User: The target is a dithiol-disulfide isomerase from Haemophilus, possibly just one domain of it, and the binder is a nanobody of 113 residues. Where do they meet?

Target sequence: MSKTEILFSNNWNVRVSDPGEEGNVNHFFETVYLTLEAKIENGKAAYEFVRKVEDDVKVQRQFTDLDELFEFLGQYLSPVALGNVGVKIGQLNLT

Starting nanobody: QVQLQESGGGLVQAGGSLRLSCAASGNIRSLNYIGWYRQAPGKEREFVAAILSDGTTGYADSVKGRFTISRDNAKNTVYLQMNSLKPEDTAVYYCASGGLRYWGQGTQVTVSS

Computed backbone of the complex, before any changes:
């Protein structure tokens, strides 16, 4: 039996500037998404990190080793977010 | 393989200070993240503070401005300076590393009113 647990999920808007008519600059917003999920199968977890801008996947990485995962996550998540992810991982029913 | 050992807990009056130590050894990649957690009786373990090998720190809202985490890479030791302690800070404090695969056995902090 497999299941997916969300360990971290956040999104925010970023203002984007584009050239407008006759030297004006147009502004609009794009949404950035960060997600970290655990897929648990037979008591073992695989972790998937995804960063998207709108529907465009910019980063997609998978991990099975927690040391590698946390080293990677340090580029994207604050120590507080890392701490909270760690609590959730500790609550997974793994063998 | 990582070994973590907490020390520095004790009994202190409200408003007082304590400094916890976490002596760590093992694979350097596993020691990139070291965090302090605490668990009070009847409550779930909660995040307190963390520090990365590059010196970046983070704190739970409940301890910001009162607690300071620091790291001595030469000694492989992480410290938690706890000032202005409150009775609600009473808990067993644990340090953890390696995506929380490795935990110390904990040190008791008791803050009396």
């Amino acid at each position: 039996m497999s299941k997916t647990e969300i360990l971290f999920s956040n999104n925010w808007n970023v203002r984007v500037s584009d050239p407008g008519e006759e030297g004006n600059v147009n502004h609009f917003f794009e949404t950035v998404y960060l997600t970290l999920e655990a897929k648990i199968e037979n008591g073992k977890a695989a972790y998937e990190f995804v960063r998207k801008v709108e529907d465009d996947v910019k980063v997609q990485r998978q991990f099975t080793d927690l040391d590698e995962l946390f080293e990677f996550l340090g580029q994207y998540l604050s120590p507080v977010a890392l701490g909270n992810v760690g609590v959730k991982i500790g609550q997974l029913n793994l063998t | 393989q990582v070994q973590l050992q907490e020390s520095g807990g004790g009994l202190v009056q409200a408003g007082g200070s304590l400094r916890l130590s976490c002596a760590a050894s093992g694979n350097i990649r596993s020691l990139n993240y070291i965090g302090w957690y605490r668990q009070a009786p009847g409550k779930e373990r909660e995040f307190v503070a963390a520090i990365l090998s590059d010196g970046t720190t983070g704190y739970a809202d409940s301890v910001k401005g009162r607690f300071t985490i620091s790291r001595d890479n030469a000694k492989n030791t992480v410290y938690l300076q706890m000032n202005s302690l409150k009775p609600e800070d009473t808990a067993v404090y644990y340090c953890a590393s390696g995506g929380l695969r490795y935990w110390g056995q904990g040190t008791q902090v008791t803050v009396s009113s």

Advisor: The site is a mostly helical stretch near the target's C-terminus, from Leu66 into the loop ending at Thr95. It includes acidic Asp67 and Glu71, nonpolar Phe70, Pro79, Val80 and Leu82, and several glycines. Numbering is sequential along each chain, not by an antibody scheme. All structures and binding outcomes here are predicted, and none is measured. Each variant is compared with the baseline, the best design up to that point.

User: What does Y33D/L52Y do to the starting nanobody?

Advisor: It underperforms badly in silico. In the starting design, Tyr33 in CDR1 rests against the target's Phe70 and Leu82, and Leu52 in CDR2 against Pro79. The variant has no reliable pose, so its contacts are unknown. A carboxylate beside nonpolar residues is plausibly costly, but the larger side chain at 52 could also contribute.

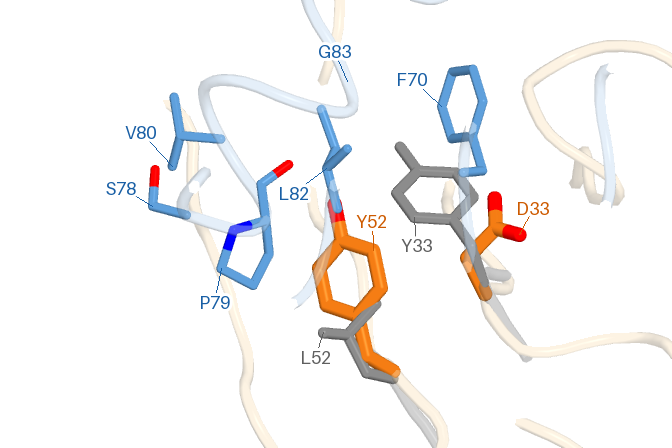
Y33D/L52Y is overlaid on the baseline pose near target Phe70, Pro79 and Leu82, with old side chains gray, new ones orange and target residues blue. In every panel, a dashed line is a polar contact in that particular model; a bond that most other predictions lack is treated as absent in the text.

User: What about Y33F/Y59I?

Advisor: This variant outperforms the start in silico and becomes the baseline. Phe33 keeps the contacts with target Phe70 and Leu82 and adds Gly83, while CDR2 position 59 only grazes target Val80 with either side chain. Removing the hydroxyl may suit this nonpolar patch, though the two mutations are not separated.

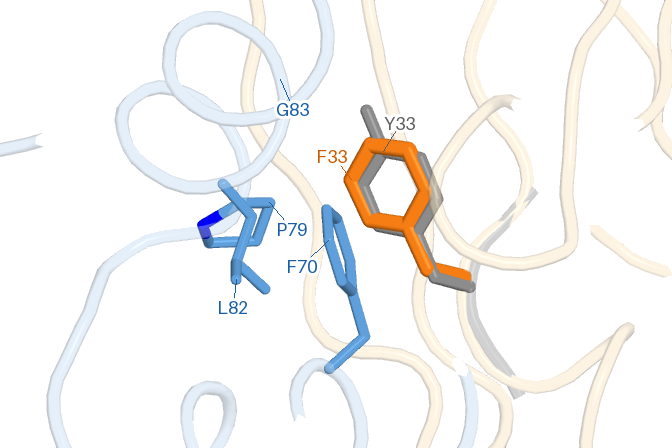
Y33F is shown with target Phe70, Leu82 and Gly83.

User: And F33Y/L100F?

Advisor: In silico it underperforms. The restored Tyr33 hydrogen bonds to the backbone of target Gly83 and still meets Leu82, but no longer lies against Phe70. In CDR3, Phe100 keeps leucine's contact with target Gly86 and adds Val87. Satisfying the hydroxyl may draw the ring off Phe70, although Phe100 could share the blame.

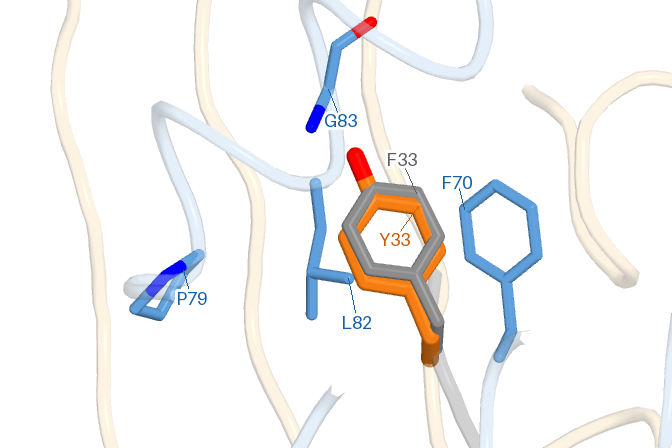
F33Y is shown beside target Phe70, Leu82 and Gly83.

User: How does L52E/R101F fare?

Advisor: It underperforms by a wide margin in silico, and no dependable pose emerges. In the baseline, Leu52 covers target Pro79, while Arg101 in CDR3 touches Leu66 and forms a salt bridge with Asp67. The variant puts a charge at a nonpolar contact and removes one from an ion pair, and either could hurt.

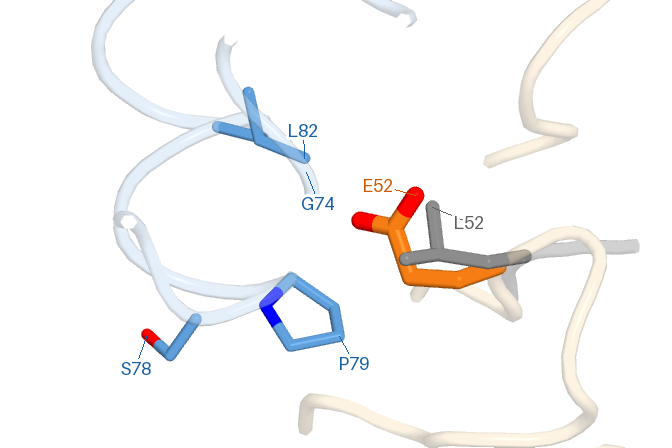
L52E is overlaid on the baseline pose near target Pro79 and Leu82.

User: What happens with G58D/L100F?

Advisor: The variant heavily underperforms in silico, with its placement unresolved. Baseline Gly58 in CDR2 skims target Pro79 and Val80, a poor setting for an acid, and Leu100 sits against Gly86. Phe100 is compatible with a pose in F33Y/L100F, so suspicion leans toward Asp58.

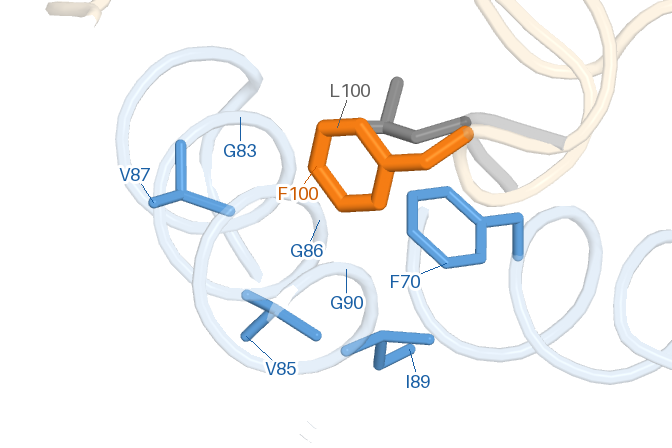
L100F is overlaid on the baseline pose near target Gly86 and Val87.

User: What does T56L do by itself?

Advisor: It roughly matches the baseline in silico and is not kept. Threonine and leucine at this CDR2 position both lean on target Pro79, so the extra nonpolar bulk finds no new partner.

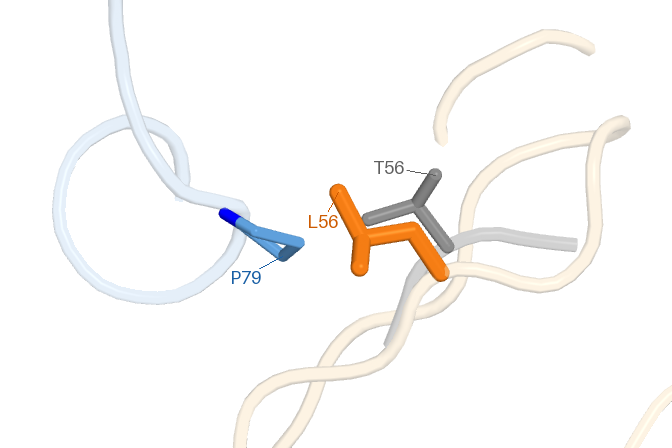
T56L is shown next to target Pro79.

User: How about L52I/R101V?

Advisor: That pair underperforms in silico. Ile52 still meets target Pro79 and Val101 still meets Leu66, but the salt bridge to Asp67 is gone. Losing the charge is the visible explanation, though isoleucine's different branching may also fit less well.

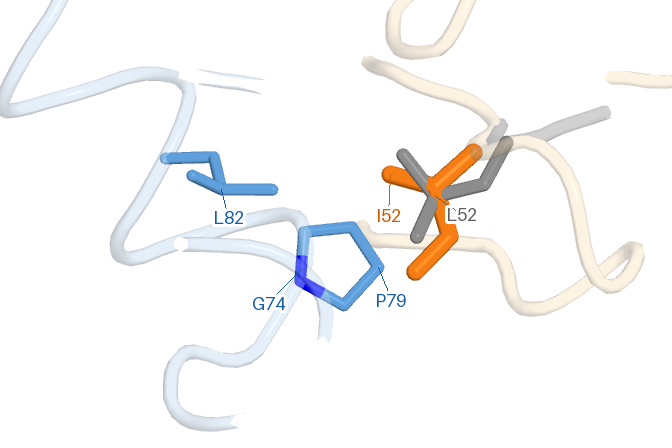
L52I is shown with target Gly74, Pro79 and Leu82.

User: What comes of G98H?

Advisor: It outperforms the baseline in silico and is carried forward. Gly98 in CDR3 hardly reaches target Leu66 and Asp67, whereas His98 lies against both, adds Phe70 and hydrogen bonds to Asp67. A ring with polar nitrogens seems well matched to a spot where nonpolar and acidic residues adjoin.

The binder's Asn32 also gains contact with target Glu71. The improvement comes even though Arg29 loses its salt bridge to Glu71, Ser30 its hydrogen bond to Asp67, and Arg101 its contact with Leu66.

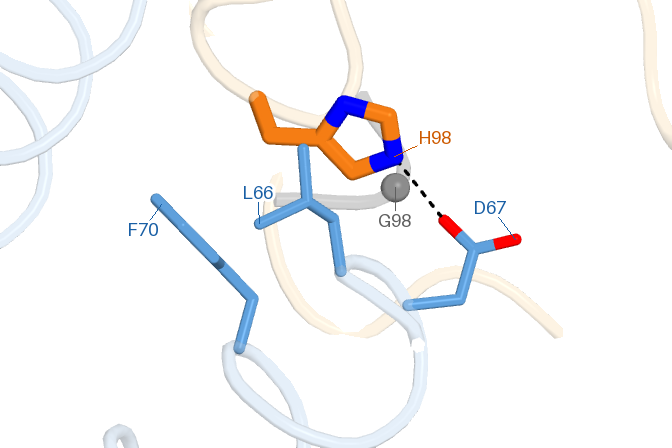
G98H is shown with target Leu66, Asp67 and Phe70, the old binder overlaid on the new pose.

User: What is the result for A50M/I59Y?

Advisor: It underperforms sharply in silico. Ala50 in CDR2 only brushes target Pro79. Met50 presses against it, and the binder's Leu52 loses its own contact there, suggesting that methionine displaces a useful neighbor. Position 59 stays marginal at target Val80, and Arg101 regains Leu66.

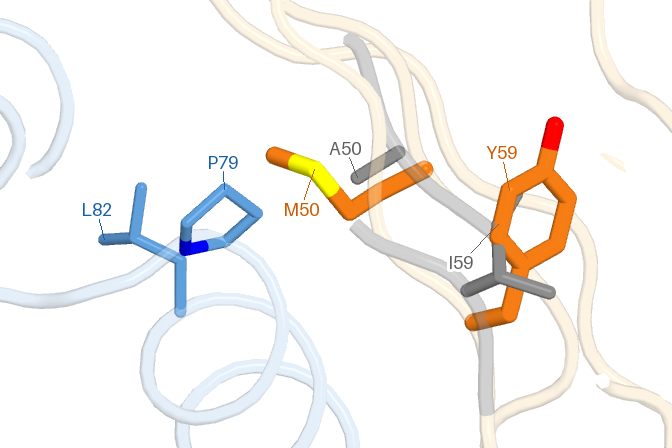
A50M/I59Y is shown with target Pro79 and Leu82.

User: And A50L alone?

Advisor: Here too the variant falls far short, underperforming in silico. Leu50 reaches target Pro79 and Leu82, and the interface shifts. The binder's Phe33 trades Gly83 for Glu71, Asn32 loses Glu71, Leu100 gains Gly90 and Arg101 gains Leu66. Added contacts need not mean a better fit: both larger residues at 50 appear to disturb the surrounding packing.

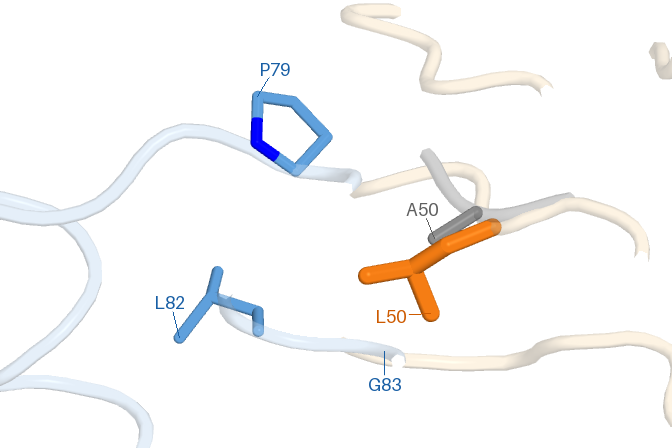
A50L is shown beside target Pro79, Leu82 and Gly83.

User: What about N32Y/L100G?

Advisor: In silico this variant outperforms the baseline and replaces it. Asn32 in CDR1 touches target Glu71 and hydrogen bonds to the backbone of Phe70. Tyr32 gives up that bond but spreads across Phe70, Glu71 and Gly74, where the absence of a side chain can let a ring lie close to the helix.

Leu100 has no consistent target contact in the outgoing baseline, and Gly100 only skims Ile89 and Gly90. The tyrosine is the more visible gain, but glycine may help by freeing the loop.

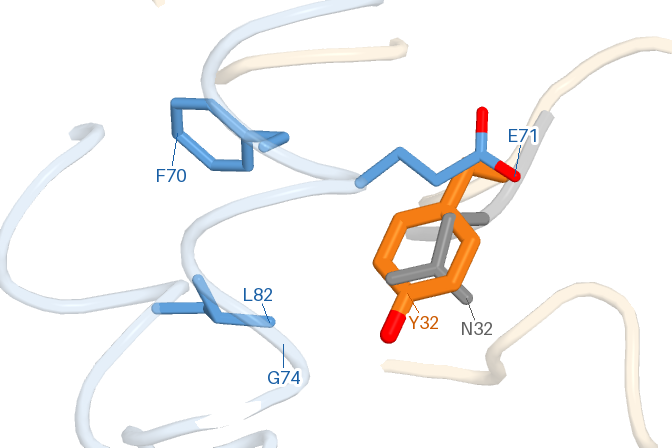
N32Y is shown with target Phe70, Glu71 and Gly74.

User: How does T57N/I59F compare?

Advisor: It is about level in silico, so neither mutation is kept. Both CDR2 positions remain peripheral, 57 near target Pro79 and 59 near Val80. The binder's Arg101 adds a hydrogen bond to the backbone of target Thr95, with no evident benefit.

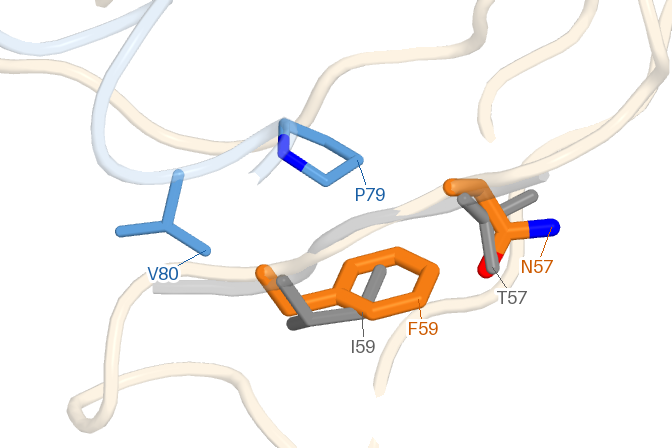
T57N/I59F is shown near target Pro79 and Val80.

User: What does R101I do?

Advisor: It underperforms in silico. In this baseline, Arg101 reaches the target's terminal loop, hydrogen bonding to the backbone of Leu92 and Leu94 and resting against Leu94. Ile101 instead contacts Leu66 and Ile89, and the binder's framework Tyr37 gains Gly83. Those contacts apparently cannot replace a long side chain that donates hydrogen bonds.

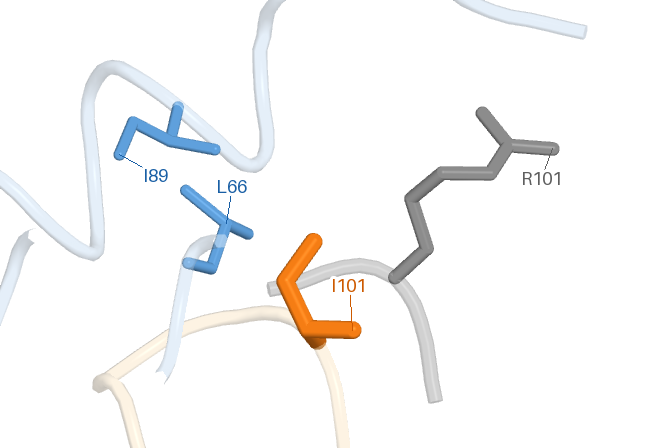
R101I is shown with target Leu66 and Ile89, the old binder overlaid on the new pose.

User: And L52F/G99F?

Advisor: The pair underperforms severely in silico and yields no trustworthy pose. Baseline Leu52 sits on target Pro79, and Gly99 in CDR3 lies just within reach of Gly86 and Gly90. A ring at 99 might crowd that helix or distort the loop, but both positions gain bulk here.

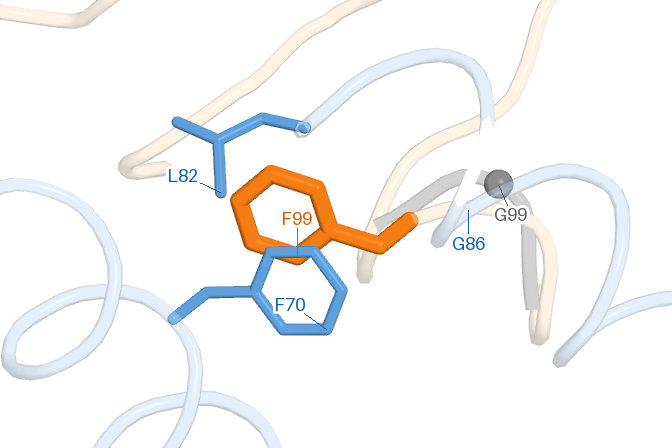
G99F is shown with target Phe70, Leu82 and Gly86.

User: What about L52F without G99F?

Advisor: It also underperforms in silico, though less drastically. Phe52 keeps target Pro79 and adds Gly74 and Leu82, so the contacts alone do not explain the decline. The comparison does show that G99F adds to the damage in the double mutant.

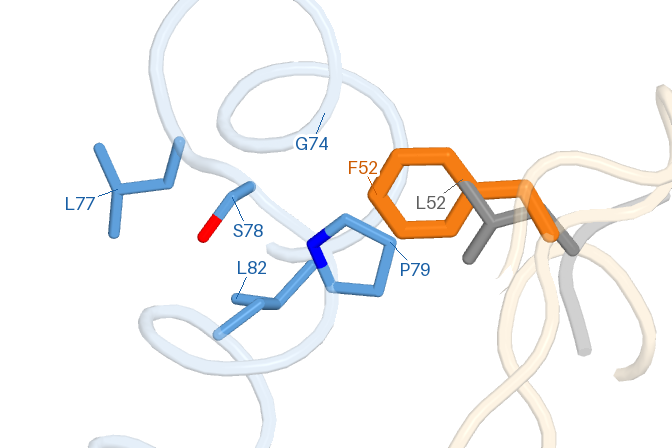
L52F is shown with target Gly74, Pro79 and Leu82.

User: How does Y32L/T57D fare?

Advisor: This one underperforms the baseline in silico. Leu32 retains target Glu71 but loses Phe70 and Gly74, while position 57 still only grazes Pro79. The binder's His98 loses Leu66, and Arg101 stops resting on Leu94 while gaining a salt bridge to Asp65. Leucine probably covers the helix less well than a flat ring, though the new acid may matter too.

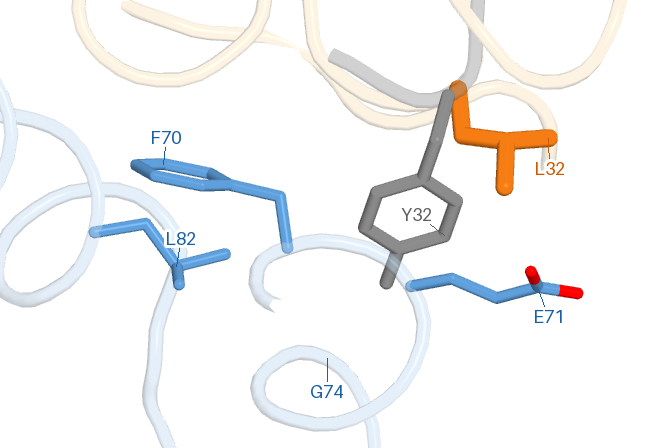
Y32L is shown beside target Phe70, Glu71 and Gly74.

User: What happens with Y32R/F33T?

Advisor: It underperforms greatly in silico, with no credible placement on the target. The baseline's two CDR1 rings together cover target Phe70, Glu71, Gly74, Leu82 and Gly83. Arginine could in principle pair with Glu71, but removing both rings likely sacrifices too much packing.

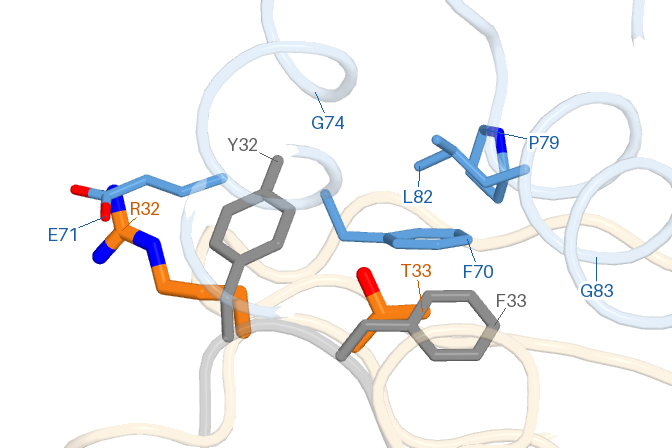
Y32R/F33T is overlaid on the baseline pose near target Phe70, Glu71 and Leu82.

User: And Y32N/T56I?

Advisor: In silico it underperforms by a large margin. Asn32 makes only glancing contact with target Phe70 and Glu71, while Ile56 settles against Pro79, which Thr56 merely brushes in this baseline. The binder's His98 loses Leu66, and Arg101 no longer rests on Leu94. Since T56L is neutral in an earlier baseline, the missing tyrosine is the likelier cause.

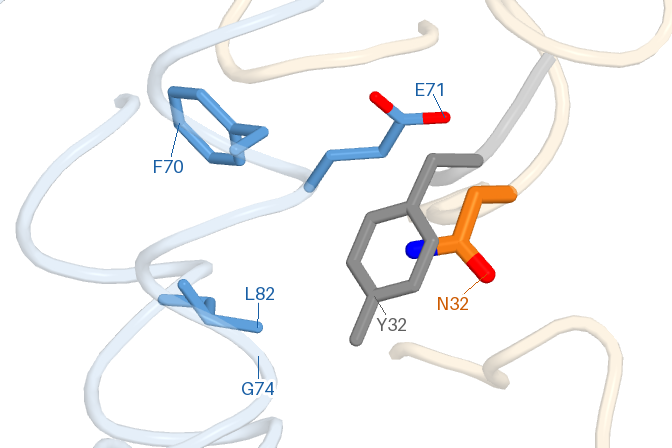
Y32N is shown with target Phe70, Glu71 and Gly74.

User: Which design comes out best overall?

Advisor: The one carrying N32Y/Y33F/Y59I/G98H/L100G. It far outperforms the start in silico, and its predicted interface is moderately confident.

Final sequence: QVQLQESGGGLVQAGGSLRLSCAASGNIRSLYFIGWYRQAPGKEREFVAAILSDGTTGIADSVKGRFTISRDNAKNTVYLQMNSLKPEDTAVYYCASHGGRYWGQGTQVTVSS

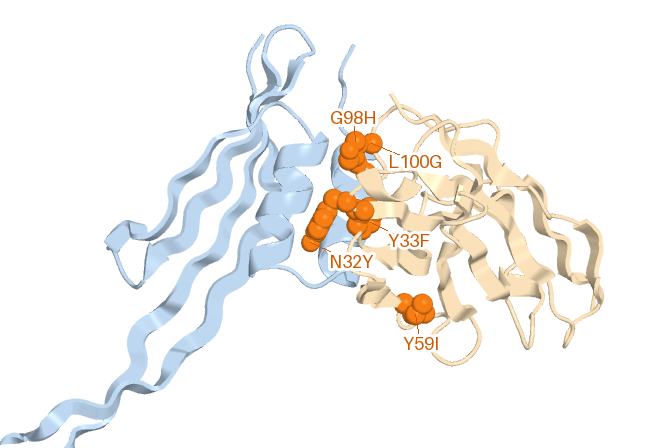
The final complex is shown with the target pale blue, the binder pale orange and side chains that differ from the start as orange spheres.

User: What does this target want from a binder?

Advisor: The predictions favor rings gathered around target Phe70. Binder Tyr32 covers it along with Glu71 and Gly74, Phe33 links it to Leu82 and Gly83, and His98 joins it to Leu66 while hydrogen bonding to Asp67. They also favor the medium-sized, nonpolar Leu52 on target Pro79, and Arg101 donating hydrogen bonds to the backbone of the terminal loop. Framework Tyr37 on target Val87 and Phe47 on Val80 and Gly83 complete the interface, though neither is varied.

The predictions disfavor added bulk at binder positions 50 and 99, phenylalanine at 52 and a nonpolar replacement for Arg101. Variants that remove a CDR1 ring or put acids at 33, 52 or 58 also fare poorly, though always alongside another mutation. Positions 56, 57 and 59 tolerate some change, with no clear predicted gain of their own.